The starting design was a 72-residue helical minibinder that lay with its third helix against 3-oxoacyl-ACP synthase from Flavobacteriia. All structures and binding outcomes described here were computational estimates, and none was measured.

Target sequence: MINKKEFIQYLEAYFSEKALLIHQEIEQLRADISSDTKSTAGDKHETSRAMAQLEMEKLGNQILDYHKKIQWIKQLGLENPASETIQTGSLIRLSNGWYFLGPGLGKITFGNEHVFCISIKSPIGQQLFNKKKGQLIELSGKELCIESIF

Starting binder sequence: SLVARLMEKAARLYEKAKRTGKPEDIEELAAQYKALLEALRENGKKPSPEEEEANLEAHVKVSNLLGEAESQ

Co-folded model of the target and the binder:
């Protein structure tokens, strides 16, 4: 049995950890640029700094994307779907395991369980969307029953 | 071994497809997962629990990538 509130909090922490690792990578690049100011001359030095600054910009955008995902996950945890159907933010028990309809992270380990995080935009996500408890779906050549929706 | 080499290639193709989002890269990844699963199924009439888990995980990964590609 998986507690949905605890799982959503775990995903928030998961995204926060990813953002932190990228921040550390930016700091390493910043340190590398500072130490390299006198190591090369002319065009090589300017090209190396330009490439590093482009990489830092790319990494900074990734951090912003993770913060947007954190806010999105928080909002999903605050909203309680009144529907009996699978919606974005549903935690789902199928015959073969646990699924979460939200970020497309693939298999996530949570405690002693695995949860398949499925993007709503994906083919699997579209199969699940709006289904009800007791309905059947097919995944990987297997027919599965929707046992619970949380 | 063959399985180990196929797994290493699948990992590289996954990272490439995730980075590019291109349909051809996702299709190449899907084909690689198929080859890996065929290599795992040697002699087996019934998939092992490990093989079924690997197949499901691969299916989920490809499905999620297809969803991200359509959002671009």
């Amino acid at each position: 049995m998986i507690n949905k509130k605890e799982f959503i909090q775990y995903l928030e922490a998961y995204f926060s950890e990813k953002a932190l690792l990228i921040h550390q990578e930016i700091e390493q690049l910043r340190a590398d640029i500072s130490s390299d100011t006198k190591s090369t001359a002319g065009d090589k030095h300017e090209t190396s700094r330009a490439m590093a600054q482009l990489e830092m910009e790319k990494l900074g955008n990734q951090i912003l994307d993770y913060h947007k995902k954190i806010q999105w996950i928080k909002q999903l945890g605050l909203e309680n779907p009144a529907s009996e159907t699978i919606q974005t933010g549903s935690l789902i028990r199928l015959s073969n395991g646990w699924y979460f309809l939200g970020p497309g992270l693939g298999k996530i380990t949570f405690g002693n369980e695995h949860v398949f995080c499925i993007s709503i935009k994906s083919p699997i996500g579209q199969q699940l969307f709006n289904k009800k408890k007791g309905q059947l779906i097919e995944l990987s050549g297997k027919e599965l029953c929707i046992e619970s929706i949380f | 071994s063959l399985v180990a080499r196929l797994m290493e290639k699948a990992a590289r193709l996954y990272e490439k497809a995730k980075r590019t989002g291109k349909p051809e890269d996702i299709e190449e990844l899907a084909a690689q997962y198929k080859a890996l699963l065929e290599a795992l199924r040697e002699n087996g009439k019934k998939p092992s629990p490990e093989e079924e888990e690997a197949n499901l995980e691969a299916h989920v990964k490809v499905s999620n990538l297809l969803g991200e590609a359509e959002s671009q």

Binder residues L56, H59 and V60 covered a hydrophobic patch formed by target F116, I118, I124 and L139. Further along helix 3, S63 and N64 made hydrogen bonds to the target backbone, while E52, E53 and E57 formed salt bridges with target lysines. Each new design was made from the best one so far, called the template.

The first design carried V60->A + E70->D. V60 had rested on target G106, F116 and I118, whereas E70 only grazed K121. Predicted affinity was far lower than the template's. No reliable bound arrangement emerged, plausibly because alanine was too small to fill the hydrophobic patch, although the mutations were not tested separately.

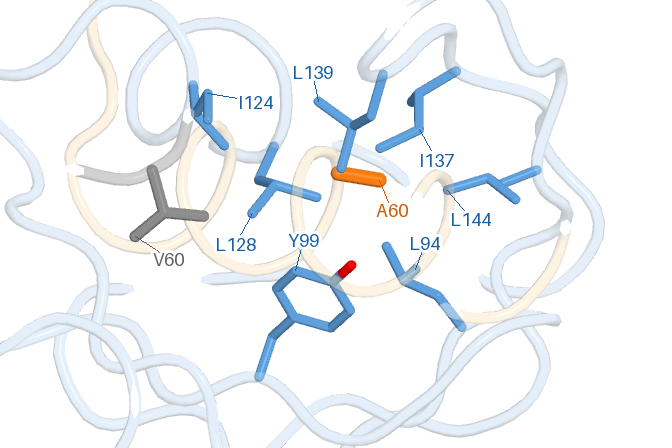
V60->A overlaid on the template's pose, with the old side chain gray, the new one orange and target residues, including Y99, I124 and L139, blue. These views use one predicted model apiece and draw its polar contacts as dashes; the text follows the consensus of the predictions, so the two can differ.

In A35->K + L56->M, A35 on helix 2 had no lasting target contact, and L56 lay against target F116. The predicted consequence was strengthened binding, and this design became the template. M56 reached both F116 and L139, binder N55 gained a hydrogen bond to target S140, and binder H59 traded its L139 contact and a hydrogen bond to S140 for packing against S140. Since K35 stayed off the interface, the longer, flexible methionine was the likelier contributor.

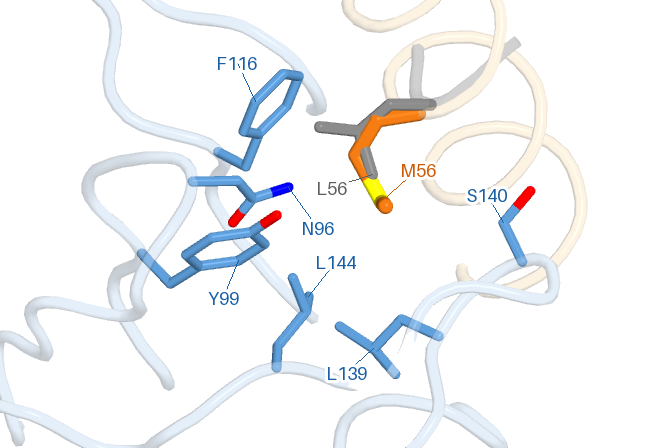
L56->M beside target F116, L139 and S140.

E57->A + E68->H replaced a glutamate that lay along target K107 in a salt bridge and another that brushed S119. These mutations were expected to make binding weaker. A57 only skimmed target F116, H68 found no steady partner, and binder E53 also lost its bridge to K107. Leaving that lysine without its acidic partners probably accounted for the decline.

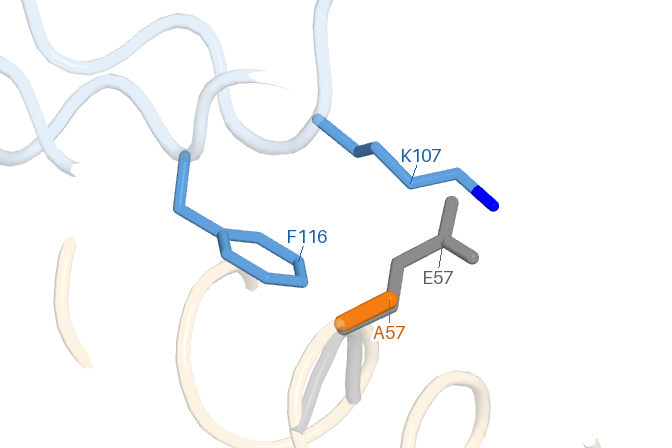
E57->A beside target K107 and F116.

The next design combined M56->L + S63->D. M56 had covered target F116 and L139, and S63 had hydrogen-bonded to S122 and the backbone of I124. So edited, the binder was predicted to bind much less strongly. L56 kept both partners, while D63 kept the backbone bond and touched target P123 but lost the bond to S122. Either that loss or a poorer fit of leucine could have contributed.

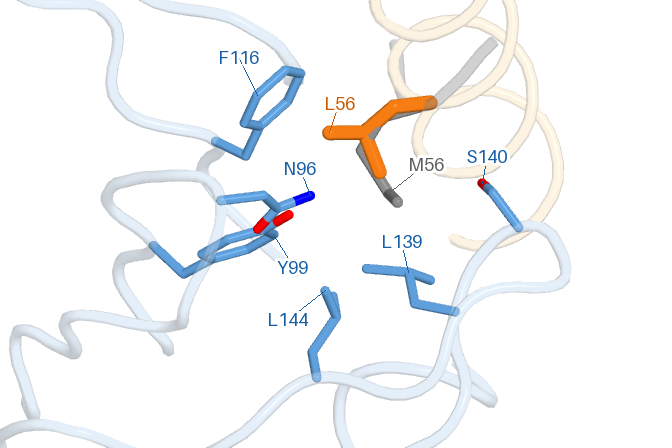
M56->L among target Y99, F116 and L139.

M56->S + N64->R changed the same methionine along with an asparagine that sat on target G104 and hydrogen-bonded to the backbone of C117 and S119. Computed affinity was far below the template's, and the binder could not be placed with confidence. Serine presumably gave up hydrophobic coverage, and arginine may have been too long to reproduce asparagine's close backbone bonds.

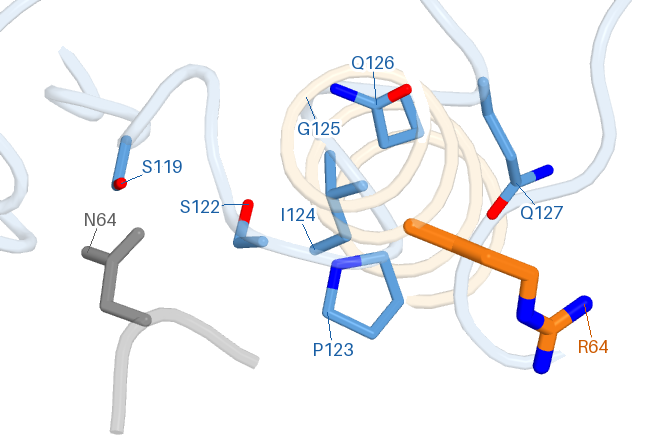
N64->R superimposed on the template's pose, with target S119, S122, P123 and I124.

In E53->D + L66->Y, the original glutamate paired with target K107 and the leucine leaned on P123. The modelled result was preserved binding, and the template was kept. D53 still reached K107, Y66 made no consistent contact, and binder E68 gained a hydrogen bond to target S119. A shorter acid appeared adequate, and the contact with P123 seemed dispensable or offset.

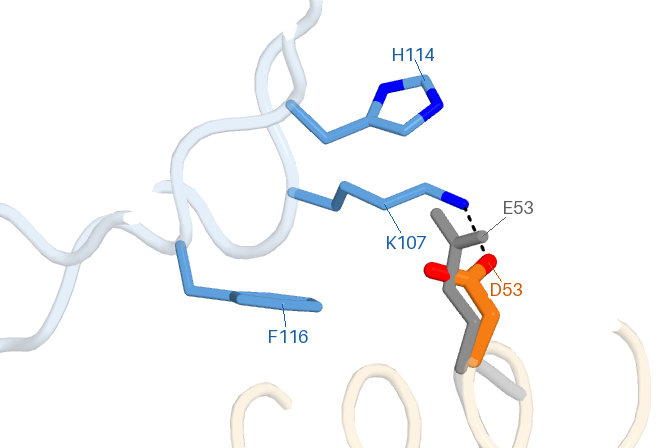
E53->D near target K107, H114 and F116.

N55->L + G67->L altered the hydrogen-bond partner of target S140 and a glycine in faint contact with K121, S122 and P123. The pair was predicted to make binding much weaker. With no dependable complex to inspect, the cause remained open between loss of the polar contact and a poor fit of branched leucine beside the target loop.

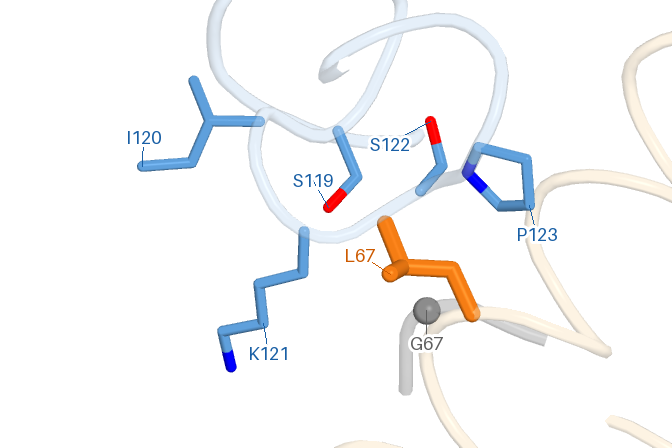
G67->L laid onto the template's pose, beside target S119 through P123.

S63->A + E68->P removed the hydroxyl that bonded to target S122 and I124 and replaced a glutamate lightly touching S119. This binder was expected to bind far less strongly, and it had no well-defined position on the target. The missing hydrogen bonds and proline's tendency to disrupt helices were both plausible causes.

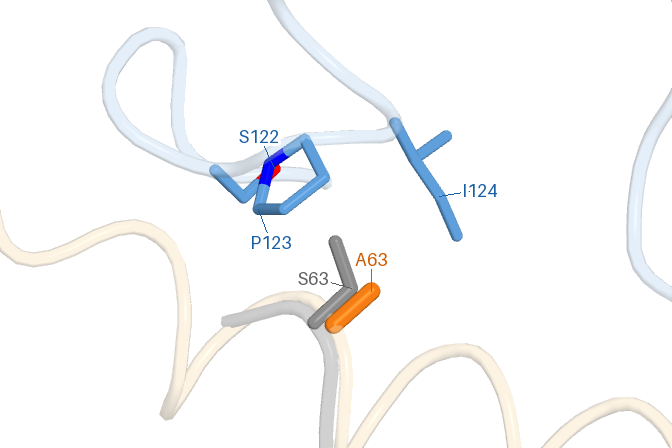
S63->A overlaid on the template's pose, with target S122, P123 and I124.

P47->A + G67->Y changed a loop proline with no steady target contact and the glycine near target K121, S122 and P123. Predicted affinity was higher, and the design became the template. Y67 lay against S119, K121 and S122, although binder S71 lost its contact with K121. The backbones of binder A47 and G44 hydrogen-bonded to target K142, while binder R41 formed a salt bridge with E138 and binder K45 met G141. Removing proline may have let the loop and helix 2 settle against the target, though tyrosine's broad ring could also have helped.

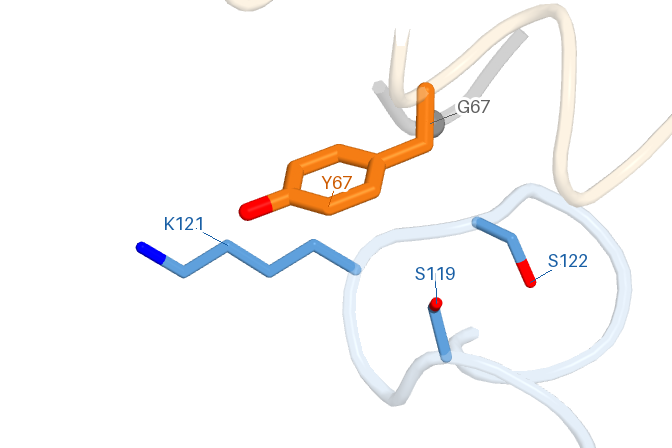
G67->Y beside target S119, K121 and S122.

M56->L + S63->D was then applied to this template, in which M56 touched target F116, L139 and S140, and S63 still bonded to S122 and I124. The computed consequence was greatly weakened binding. D63 retained both hydrogen bonds this time, but L56 did not reach S140, and binder H59 and V60 lost contact with target I124. Looser central packing therefore seemed a better explanation than a missing hydrogen bond.

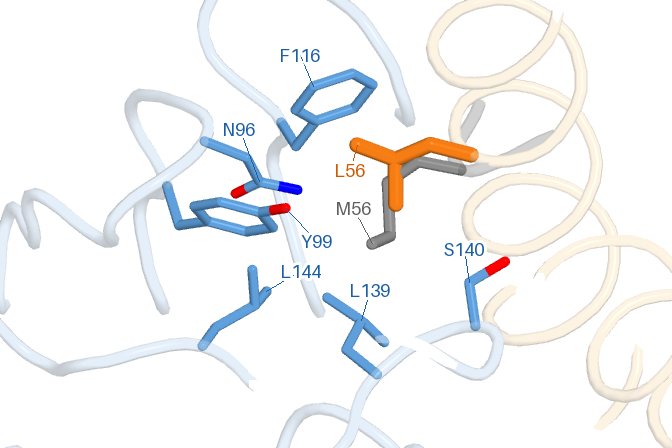
M56->L with target F116, L139, S140 and L144.

R41->W + N64->R replaced the salt-bridge partner of target E138 and the asparagine bonded to the backbone of C117 and S119. The mutations were expected to make binding far weaker, and no credible complex was obtained. Both designs containing R64 had now behaved this way, suggesting a need for the compact amide, although each carried a second interface mutation.

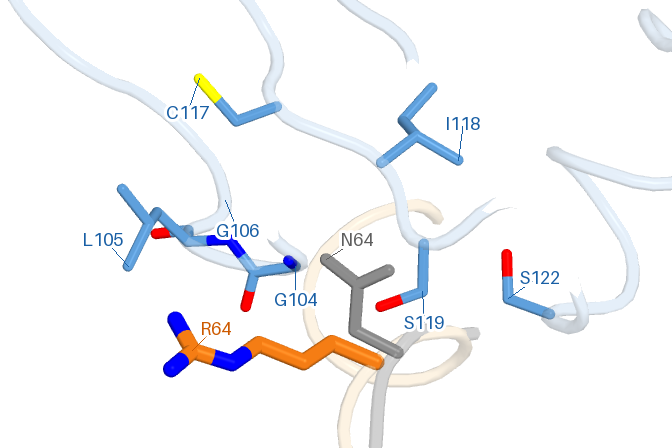
N64->R superimposed on the template's pose, with target G104, C117, I118 and S119.

In A11->D + Y67->G, A11 on helix 1 had no stable target contact, and Y67 covered target S119, K121 and S122. The edited binder was predicted to bind more strongly and became the template. D11 remained off the interface, G67 made only glancing contacts, and binder S71 returned to K121. These contacts did not readily explain the gain. Tyrosine was evidently unnecessary, which pointed toward P47->A as the useful part of the earlier pair.

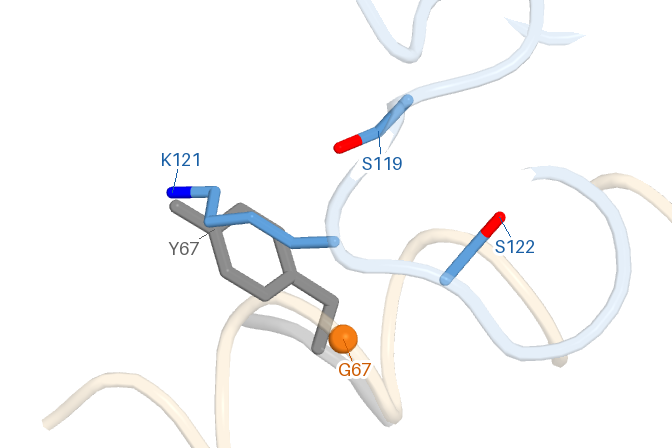
Y67->G beside target S119, K121 and S122.

R41->I + E52->P changed residues that lay against target E138 and K142, respectively, each in a salt bridge. Predicted affinity was similar to that of the template, which was retained. I41 merely brushed target S140 and G141, P52 had no regular partner, and binder E53 lost its bridge to K107. These peripheral charge pairs may have contributed little, as is common for salt bridges exposed to water.

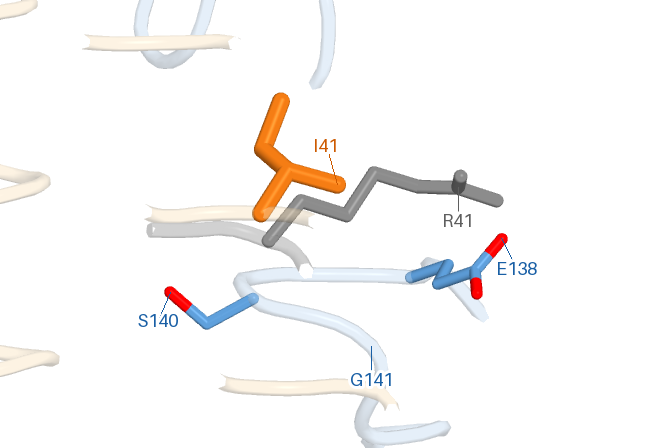
R41->I near target E138, S140 and G141.

K45->D + S63->L altered the helix 2 lysine resting on target G141 and the serine bonded to S122 and I124. The predicted effect was severely weakened binding, with no trustworthy placement of the binder. Leucine's side chain could not supply serine's hydrogen bonds, a likely cost, although the charge reversal at position 45 could have added to it.

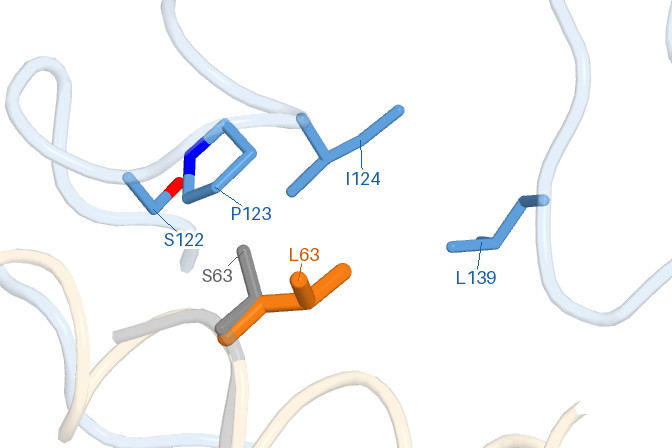
S63->L with target S122, P123, I124 and L139.

N55->V + S63->L paired the same serine mutation with replacement of the asparagine bonded to target S140. Together they were expected to make binding much weaker. The binder shifted on the target, with L63 touching P123 and I124 without hydrogen bonds and V55 scarcely reaching S140. Binder G44 lost its bond to K142, and binder H59 came away from I124. A bulky nonpolar group at position 63 probably unseated the helix, though the change at position 55 may have shared responsibility.

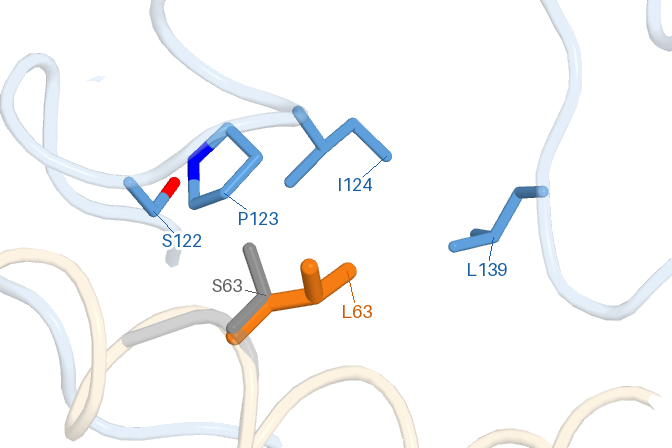
S63->L beside target S122, P123 and I124.

In E57->Q + S71->R, the glutamate had both packed against and formed a salt bridge with target K107, and the serine had touched K121. This binder was predicted to bind about as strongly, and the template stood. Q57 kept the packing without the charge pair, while R71 made no persistent contact. Set against the earlier alanine design, this suggested that side-chain length at position 57 mattered more than charge.

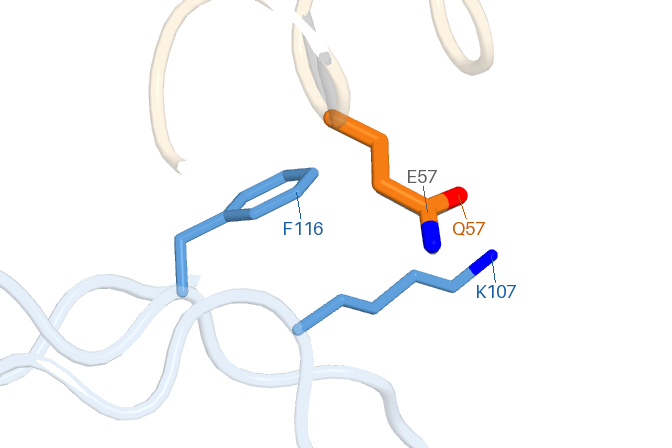
E57->Q beside target K107 and F116.

R41->K + S63->D changed the arginine paired with target E138 and the serine bonded to S122 and I124. Computed affinity was similar, leaving the template in place. K41 lost the salt bridge and binder H59 lost contact with I124, but D63 kept both hydrogen bonds and touched P123. Aspartate could thus be tolerated here, hinting that the large losses with M56->L + S63->D arose from the leucine or the combination, although the templates differed.

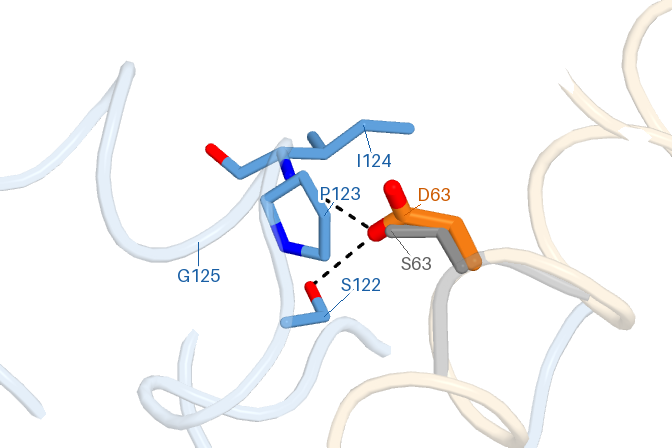
S63->D among target S122, P123, I124 and G125.

The best design overall was the template produced by A11->D + Y67->G. It differed from the start by A11->D + A35->K + P47->A + L56->M, had a confidently modelled interface, and was predicted to bind far better than the starting design.

Final binder sequence: SLVARLMEKADRLYEKAKRTGKPEDIEELAAQYKKLLEALRENGKKASPEEEEANMEAHVKVSNLLGEAESQ

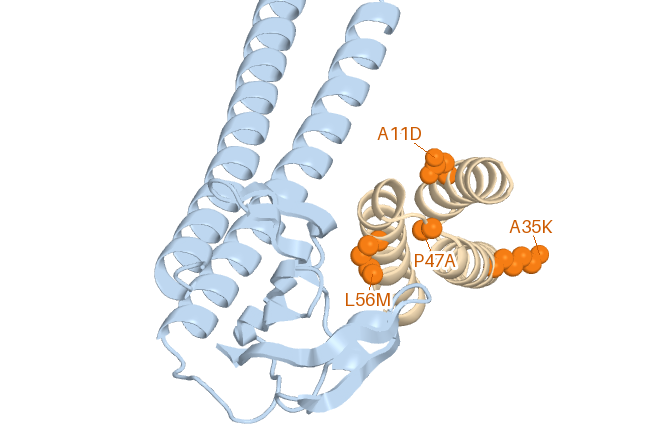
The final complex, with the target pale blue, the binder pale orange and the side chains that differ from the start as orange spheres.

Because mutations came in pairs, the preferences at single positions were inferences. The predictions favored a helix 3 that covered target F116, I118, I124 and L139, using a long, flexible methionine at binder position 56, histidine at 59 and valine at 60. Around this core they favored compact polar residues: asparagine at 55 for target S140, serine or in one setting aspartate at 63 for S122 and the I124 backbone, and asparagine at 64 for the backbone of C117 and S119. Glutamate or glutamine at 57 suited target K107, and glycine sufficed at 67. Alanine at 47 accompanied an extension of the interface from helix 2 to target E138 through K142, while the side chains at binder positions 41, 52, 53, 66 and 71 tolerated change. The predictions disfavored designs that shortened the side chain at 56, 57 or 60, put nonpolar residues at 55 or 63, or introduced arginine at 64 or proline at 68.